Reshaping a nanobody against the checkpoint protein Bub3

The target is a segment of the mitotic spindle checkpoint protein Bub3: MENIYPVNAISFHNIHNTFATGGSDGFVNIWDGFNKKRLCQFHRYPTSISSLSFSNDGSLLAIAASYMYEEDEKEHPADAIYIRRVSDAETKPK

The starting binder is a nanobody of 114 residues: QVQLVETGGGLVQPGGSLRLSCTASGFTIKYYLMTWYRQAPGKQRELVAVITSGLGKTNYTDSVRGRFTISRDNTKNMVYLQMNSLKPEDTAVYYCNVLEEESWGQGTQVTVSS

Here is the predicted structure of the unmutated complex.
């Protein structure tokens, strides 16, 4: 058990029985909760992931990246919302 | 070594309530998404509830939404499942888990019967 960054955000896929998580490390992961397997990990976003939301048809994921005051006093990237297309290969149970 | 121990199950009448507890050892739950699963006889294990670590956001399978509440106490390294308005369909062995851990605890039996 090596994780030292909190998991902040979760969103369930409306079509597949899978879900996305987002952490303070800036990573978004897609999980098959049934088989407890990671299906996909996106490249790291600039700041903490604070919110996630799949579109109704499951083809898009909205990713809110917001700086969270976690004792980091350095300059930080601006808050942003990213819209990412997601595929069956990334979101369908394997 | 990681251990997750479920307690609090029992026999209850329909409409009743139970509170399940999960005691974690070998890691701190502070950084992890924590989960409850259940397995009814003859069925596959299903995800029931999740709670995030940072903001404490929760989600539930549709069949328990509004009736069950997952919570965590990071200082005691414990996770809870408050189950209200219990139905016979909630009868199952309930398991606490974390996505990174491959093994399952023994679980705690919940039986809802008149």
């Amino acid at each position: 058990m090596e994780n030292i960054y909190p998991v902040n955000a979760i969103s369930f896929h409306n079509i597949h029985n899978t879900f996305a998580t987002g952490g303070s490390d800036g990573f978004v992961n897609i999980w098959d909760g049934f088989n407890k397997k990671r299906l996909c990990q996106f490249h790291r976003y600039p700041t903490s992931i604070s919110s996630l939301s799949f579109s109704n048809d499951g083809s898009l994921l909205a990713i809110a990246a917001s700086y969270m005051y976690e004792e980091d006093e350095k300059e930080h990237p601006a808050d942003a919302i990213y819209i990412r297309r997601v595929s069956d290969a990334e979101t369908k149970p394997k | 070594q990681v251990q997750l121990v479920e307690t609090g199950g029992g026999l209850v009448q329909p409409g009743g309530s139970l509170r399940l507890s999960c005691t974690a050892s070998g890691f701190t739950i502070k950084y992890y998404l924590m989960t409850w699963y259940r397995q009814a006889p003859g069925k596959q294990r299903e995800l029931v509830a999740v709670i995030t670590s940072g903001l404490g956001k929760t989600n539930y399978t549709d069949s328990v939404r509004g009736r069950f509440t997952i919570s965590r106490d990071n200082t005691k390294n414990m996770v809870y499942l408050q189950m209200n308005s219990l139905k016979p369909e909630d009868t199952a062995v309930y398991y606490c888990n974390v996505l990174e851990e491959e093994s399952w605890g023994q679980g705690t039996q919940v039986t809802v019967s008149s």

Residues are numbered sequentially along each chain, not by an antibody convention. Nothing here rests on measurement; every structure and every effect on binding is predicted.

The site includes the target's opening loop, Met1 to Val7, the strand from Asn8 to Phe12, and a nearby surface bearing Phe19, Trp31 and Lys36. The binder's CDR1 lies along the opening loop, CDR2 follows the chain onto the strand, and CDR3 reaches Met1, Phe19, Trp31 and Lys36. Each round modifies the working design, the best so far, and is compared with it.

The first round changes leucine 55 to glycine in CDR2. With this substitution in place, the binder is predicted to hold the target much more tightly. Leu55 rests against the target's Asn8 and Met68, whereas glycine makes no lasting contact. Its neighbors rearrange: the binder's Ser53 settles against target Val7, Gly54 forms a backbone hydrogen bond to Asn8, and Lys57 reaches Ile10, although some other contacts lapse. Glycine's conformational freedom may let the loop seat better. The variant becomes the working design.

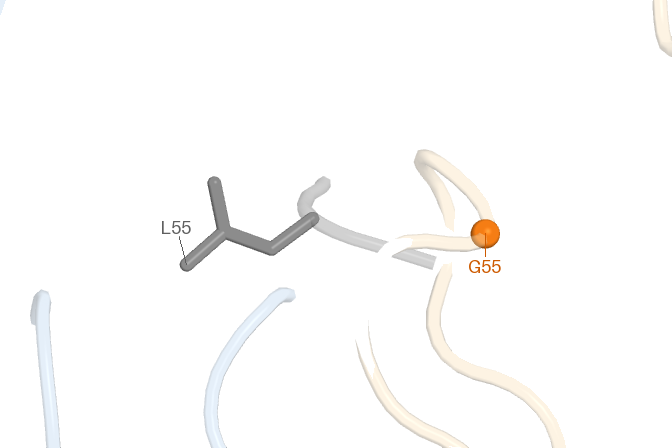
Leucine 55 to glycine, with the old binder laid onto the new pose; close-ups show old side chains in gray, new ones in orange and target residues in blue, though none is near enough to appear here. In every panel, a dashed line is a polar contact in that particular model; only those that persist from model to model count as bonds in the text.

The second round pairs lysine 30 to alanine with threonine 52 to isoleucine. The model classes this mutant as affinity-enhancing. Position 30 only grazes the target's Pro6, before and after. Ile52 keeps threonine's contacts with target Asn8 and Ile10 and adds Val7, while the binder's Leu33 gains Ile10 and Phe19. Replacing a hydroxyl with hydrocarbon plausibly suits this nonpolar patch, though the round cannot separate the substitutions. Both enter the working design.

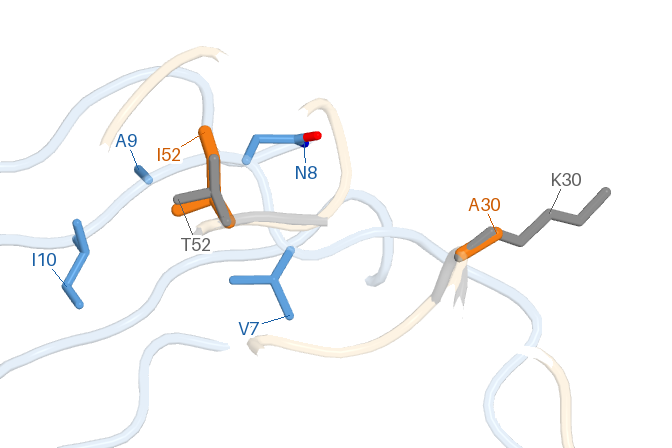
Threonine 52 to isoleucine and lysine 30 to alanine, with target Val7, Asn8, Ala9 and Ile10.

For threonine 28 to glutamate with glutamate 101 to aspartate, the computed call is that binding is flat. Neither residue at position 28 settles against the target. Position 101, in CDR3, hydrogen-bonds to the target's Lys36 through its backbone, which a shorter side chain leaves intact. The working design is unchanged.

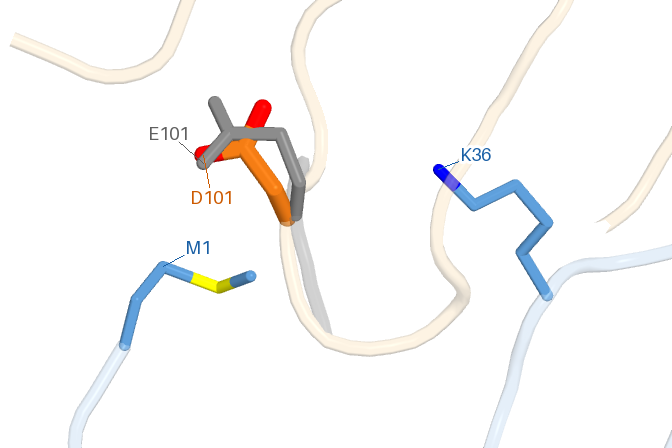
Glutamate 101 to aspartate, with target Met1 and Lys36.

The fourth round tries leucine 33 to glutamine with serine 103 to aspartate; binding drops sharply, according to the model. Leu33 sits among the target's Val7, Ile10 and Phe19, while Ser103 has no stable contact. The variant cannot be placed reliably on the target. A polar amide in that hydrophobic cluster is the likelier cause, but the added charge may contribute. Neither substitution is kept.

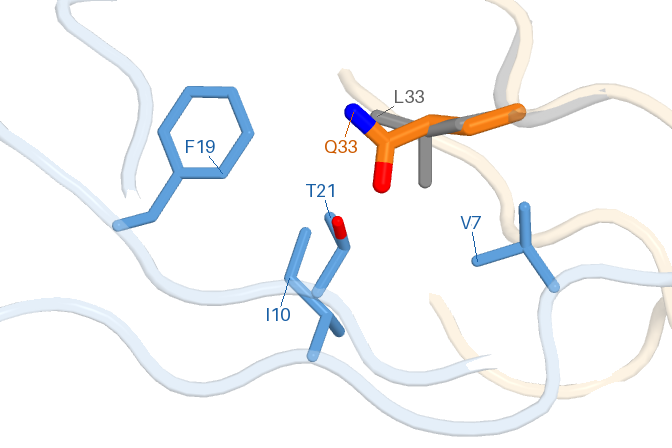
Leucine 33 to glutamine, laid onto the earlier pose, with target Val7, Ile10, Phe19 and Thr21.

For phenylalanine 27 to leucine, the predicted outlook is neutral. The CDR1 ring leans on the target's Met1, and the smaller leucine lets go of it. That contact appears dispensable by itself, perhaps because other binder residues also surround Met1. The working design retains Phe27.

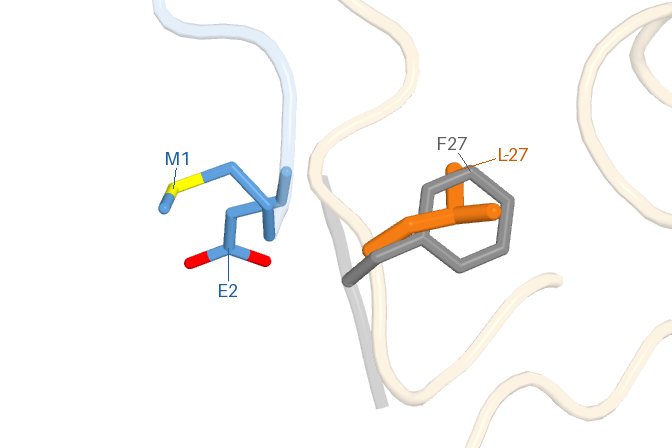
Phenylalanine 27 to leucine, with target Met1 and Glu2.

Once isoleucine 52 to leucine and lysine 57 to threonine are introduced, the binder is expected to hold the target more loosely. Leu52 trades the target's Val7 for Ala9, and the binder's Leu33 loses Phe19. Position 57 makes only glancing contacts, first with target Ser50 and Ser51, then with Ile10. Leucine and isoleucine are isomers, so side-chain shape may matter at 52, although a contribution from 57 remains possible. The pair is set aside.

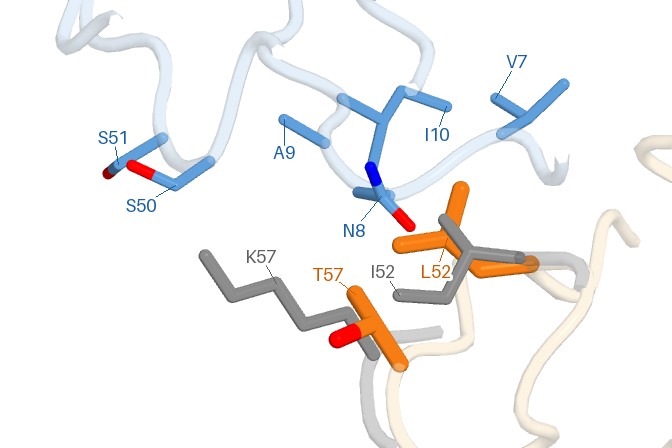
Isoleucine 52 to leucine and lysine 57 to threonine, with target Val7 to Ile10, Ser50 and Ser51.

The seventh round combines tyrosine 31 to leucine with leucine 33 to proline, a mutant predicted to be strongly affinity-reducing. The binder's Tyr31 spans target Asn3 to Pro6 and forms a backbone hydrogen bond to Asn3. Leucine offers less surface there, while proline at 33 constrains the backbone and removes the side chain that reaches the hydrophobic cluster. No dependable complex emerges, and either change could be responsible. Both are discarded.

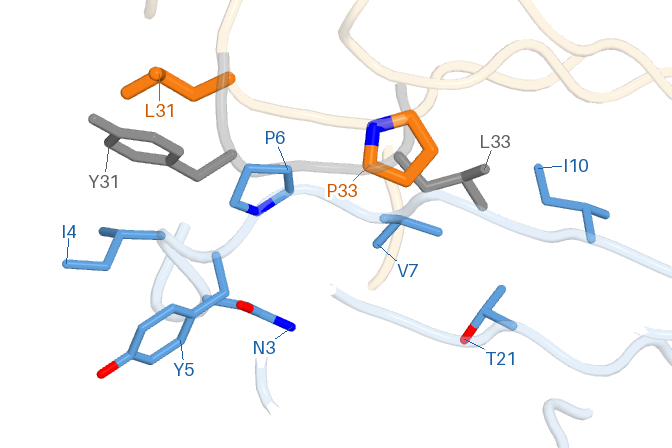
Tyrosine 31 to leucine and leucine 33 to proline, with target Asn3 to Val7, Ile10 and Thr21.

For tyrosine 32 to phenylalanine with glutamate 102 to aspartate, the model's call is that binding is down. Phe32 still lies against the target's Met1 and Asn3, but without a hydroxyl it cannot make tyrosine's hydrogen bonds to the backbone of Glu2 and Asn3. Position 102 merely brushes target Lys36 in either form, so the missing hydroxyl is the more probable explanation. The working design stands.

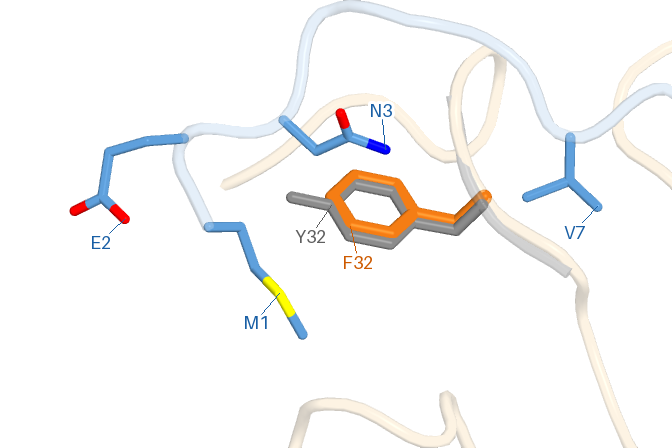
Tyrosine 32 to phenylalanine, with target Met1, Glu2, Asn3 and Val7.

The ninth round tries tyrosine 32 to isoleucine with asparagine 59 to tryptophan; modelled binding falls steeply. Ile32 loses the hydrogen bonds and scarcely reaches the target's Met1, while Trp59 contacts target Phe12 just as asparagine does. The binder's Glu100 gains a salt bridge to target Arg38, but Leu33 withdraws from Ile10 and Phe19. The weakened CDR1 contacts may outweigh that gain, though tryptophan's bulk could also interfere. Neither change is retained.

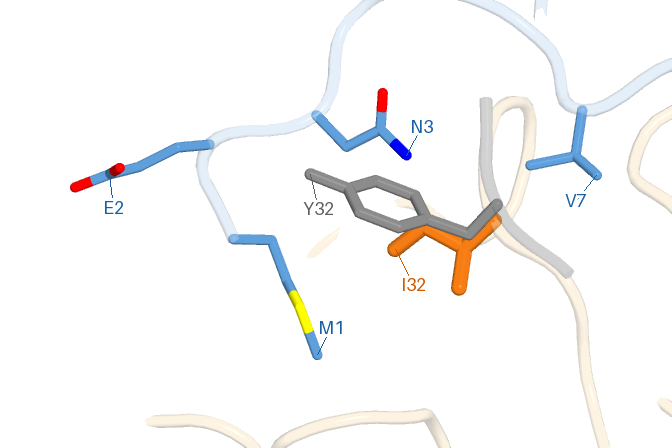
Tyrosine 32 to isoleucine, with target Met1, Glu2, Asn3 and Val7.

For phenylalanine 27 to leucine together with tyrosine 32 to phenylalanine, the computed outlook is strongly negative. Leu27 releases the target's Met1, as does the binder's Val2. Phe32 shifts to target Ile4, and Tyr31 loses Asn3. Because Leu27 alone is neutral, the result implicates position 32, with Phe27 perhaps mattering more once the hydroxyl is gone. The variant is dropped.

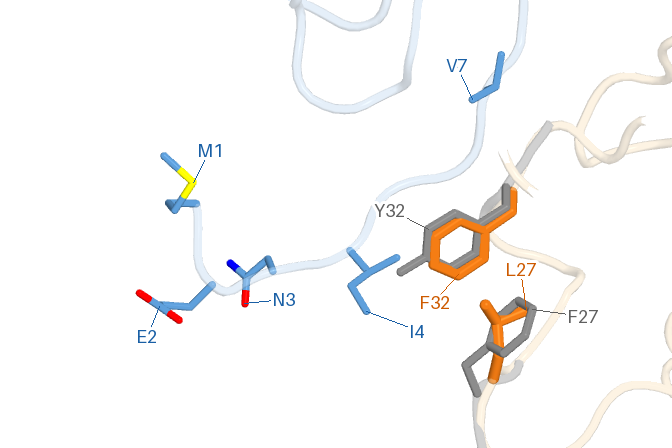
Tyrosine 32 to phenylalanine and phenylalanine 27 to leucine, with target Met1 to Ile4 and Val7.

With serine 53 to alanine, the binder is predicted to hold the target far more loosely. Alanine preserves the packing against target Pro6 and Val7 and the hydrogen bond between the two backbones. It lacks the serine hydroxyl's additional bond to the Val7 backbone, and nearby contacts reshuffle, with the binder's Ile52 leaving Val7. This single substitution suggests that the hydroxyl keeps CDR2 aligned on the target. Ser53 stays.

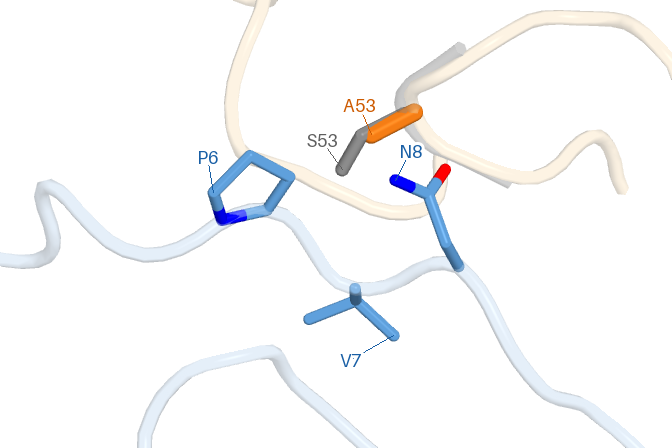
Serine 53 to alanine, with target Pro6, Val7 and Asn8.

The twelfth round joins tyrosine 31 to tryptophan with isoleucine 52 to glutamate. The prediction classes this mutant as strongly affinity-reducing, and its position on the target is uncertain. Glutamate would bring a charge against the target's Val7 and Ile10, where shedding water is costly. The larger ring might also fit poorly along target Asn3 to Pro6. The effects cannot be separated, and both substitutions are rejected.

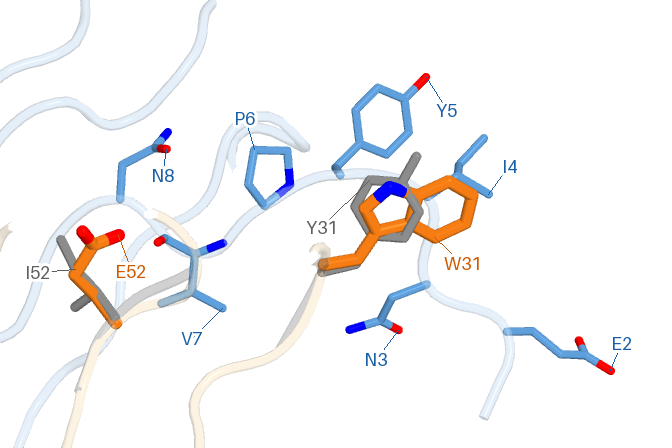
Tyrosine 31 to tryptophan and isoleucine 52 to glutamate, laid onto the earlier pose, with target Glu2 to Asn8.

For isoleucine 52 to threonine with glutamate 101 to aspartate, the computed call is weaker binding. Thr52 keeps the target's Asn8 and Ile10 but gives up Val7, while Asp101 preserves the backbone bond to target Lys36. Asp101 appears harmless in the third round, so the loss points to position 52, supporting isoleucine as the useful change in the second. Ile52 and Glu101 remain.

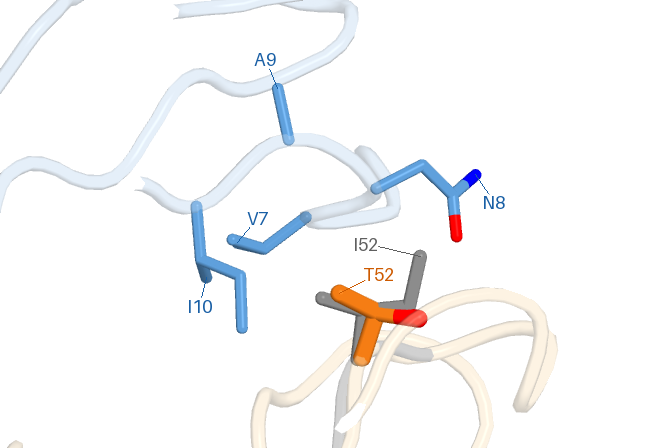
Isoleucine 52 to threonine, with target Val7, Asn8, Ala9 and Ile10.

The fourteenth round tries glutamate 101 to serine; binding holds steady in the model. The backbone hydrogen bond to the target's Lys36 survives removal of the negative charge. An acid beside a lysine invites the assumption of a salt bridge, but glutamate, aspartate and serine all seem to serve equally here. The working design does not change.

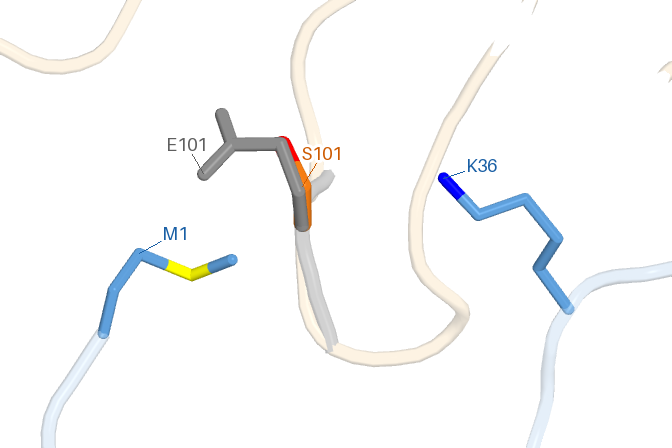
Glutamate 101 to serine, with target Met1 and Lys36.

For leucine 99 to lysine, the predicted outlook is strongly unfavorable. Leu99, in CDR3, nestles against the target's Phe19 and Trp31, and with lysine the model finds no convincing arrangement. Burying a positive charge on this aromatic surface, near target Lys36, is probably costly. Leucine is retained.

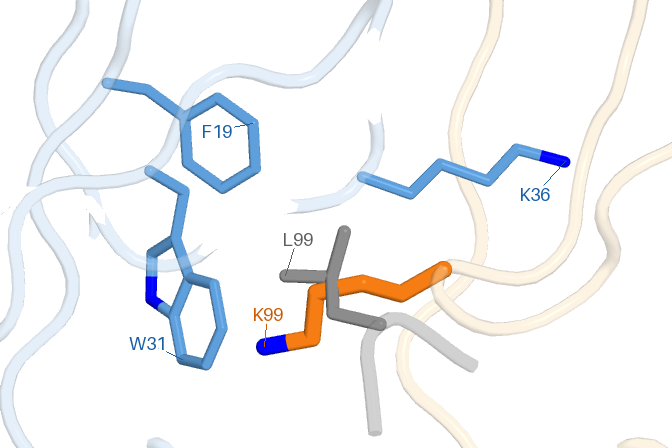
Leucine 99 to lysine, with target Phe19, Trp31 and Lys36.

Once tyrosine 31 to lysine and tyrosine 32 to phenylalanine are introduced, the binder is expected to grip the target much more loosely. Both new residues pack only against the target's Ile4, and their predecessors' hydrogen bonds to the opening loop vanish. The binder's Leu33 also loses target Ile10 and Phe19. A flexible lysine probably cannot replace the broad ring, compounding the loss of the neighboring hydroxyl. Both tyrosines stay.

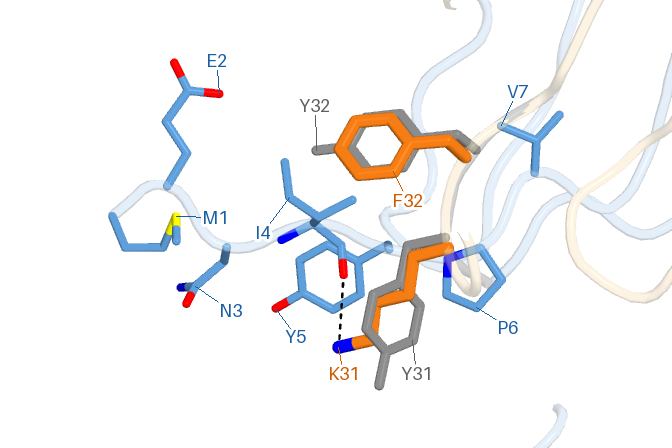
Tyrosine 31 to lysine and tyrosine 32 to phenylalanine, with target Met1 to Val7.

Glycine 54 to glutamate gives a mutant modelled as strongly affinity-reducing. Gly54 hardly meets the target's Val7, whereas glutamate packs against Pro6 and Asn8 and forms a backbone hydrogen bond with Val7. These gains accompany losses elsewhere: the binder's Tyr31 leaves target Tyr5 and Pro6, and Leu33 leaves Ile10. The new side chain may push CDR1 aside, showing why added local contact need not help. Glycine is kept.

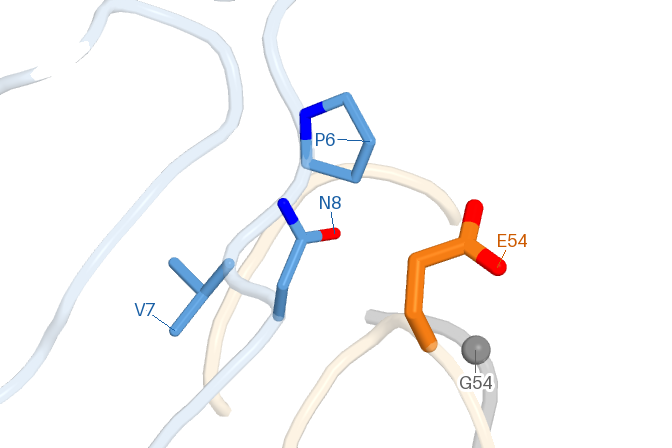
Glycine 54 to glutamate, with target Pro6, Val7 and Asn8.

For leucine 99 to aspartate, the model's call is that binding is sharply down. Leucine's packing against the target's Phe19 and Trp31 gives way to a complex that cannot be modelled with confidence. Since both charge signs fare badly, the likely requirement is a nonpolar side chain. Aspartate is not carried forward.

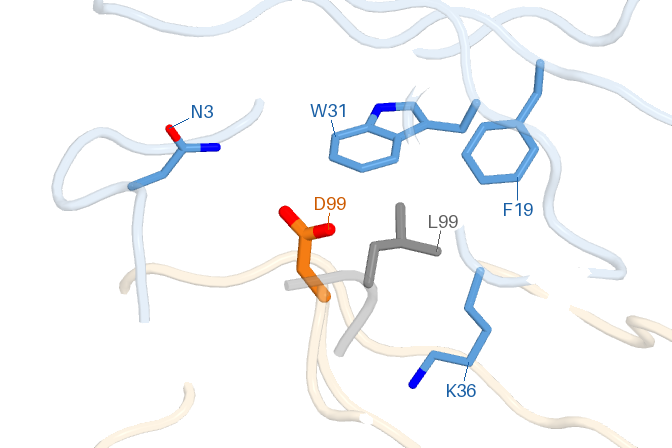
Leucine 99 to aspartate, with target Asn3, Phe19, Trp31 and Lys36.

The best design overall comes from the second round and carries leucine 55 to glycine, lysine 30 to alanine and threonine 52 to isoleucine. It is predicted to bind far better than the start, with moderate confidence in its interface.

Its sequence is: QVQLVETGGGLVQPGGSLRLSCTASGFTIAYYLMTWYRQAPGKQRELVAVIISGGGKTNYTDSVRGRFTISRDNTKNMVYLQMNSLKPEDTAVYYCNVLEEESWGQGTQVTVSS

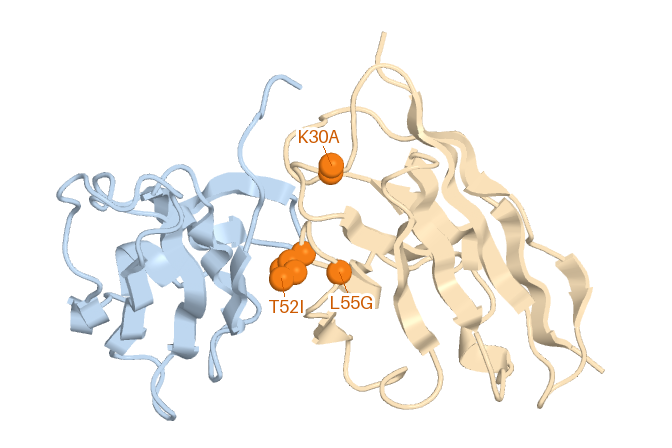
The final complex, with the target in pale blue, the binder in pale orange and side chains that differ from the start as orange spheres.

The predictions favor a binder that covers Bub3's hydrophobic surface while hydrogen-bonding to the backbone of its opening loop. Nonpolar side chains suit the first task: Leu33 and Ile52 against target Val7 and Ile10, and Leu99 against target Phe19 and Trp31. The hydroxyls of the binder's Tyr32 and Ser53 suit the second, with Tyr31 lying along the loop, although the evidence for positions 31, 32 and 33 comes from paired substitutions. Glycine is favored at binder positions 54 and 55, while 28 and 101 appear tolerant, as does 27 when changed alone. The changes to avoid are charged or polar groups on the hydrophobic patches, removal of the backbone-binding hydroxyls, and added bulk in the CDR2 turn.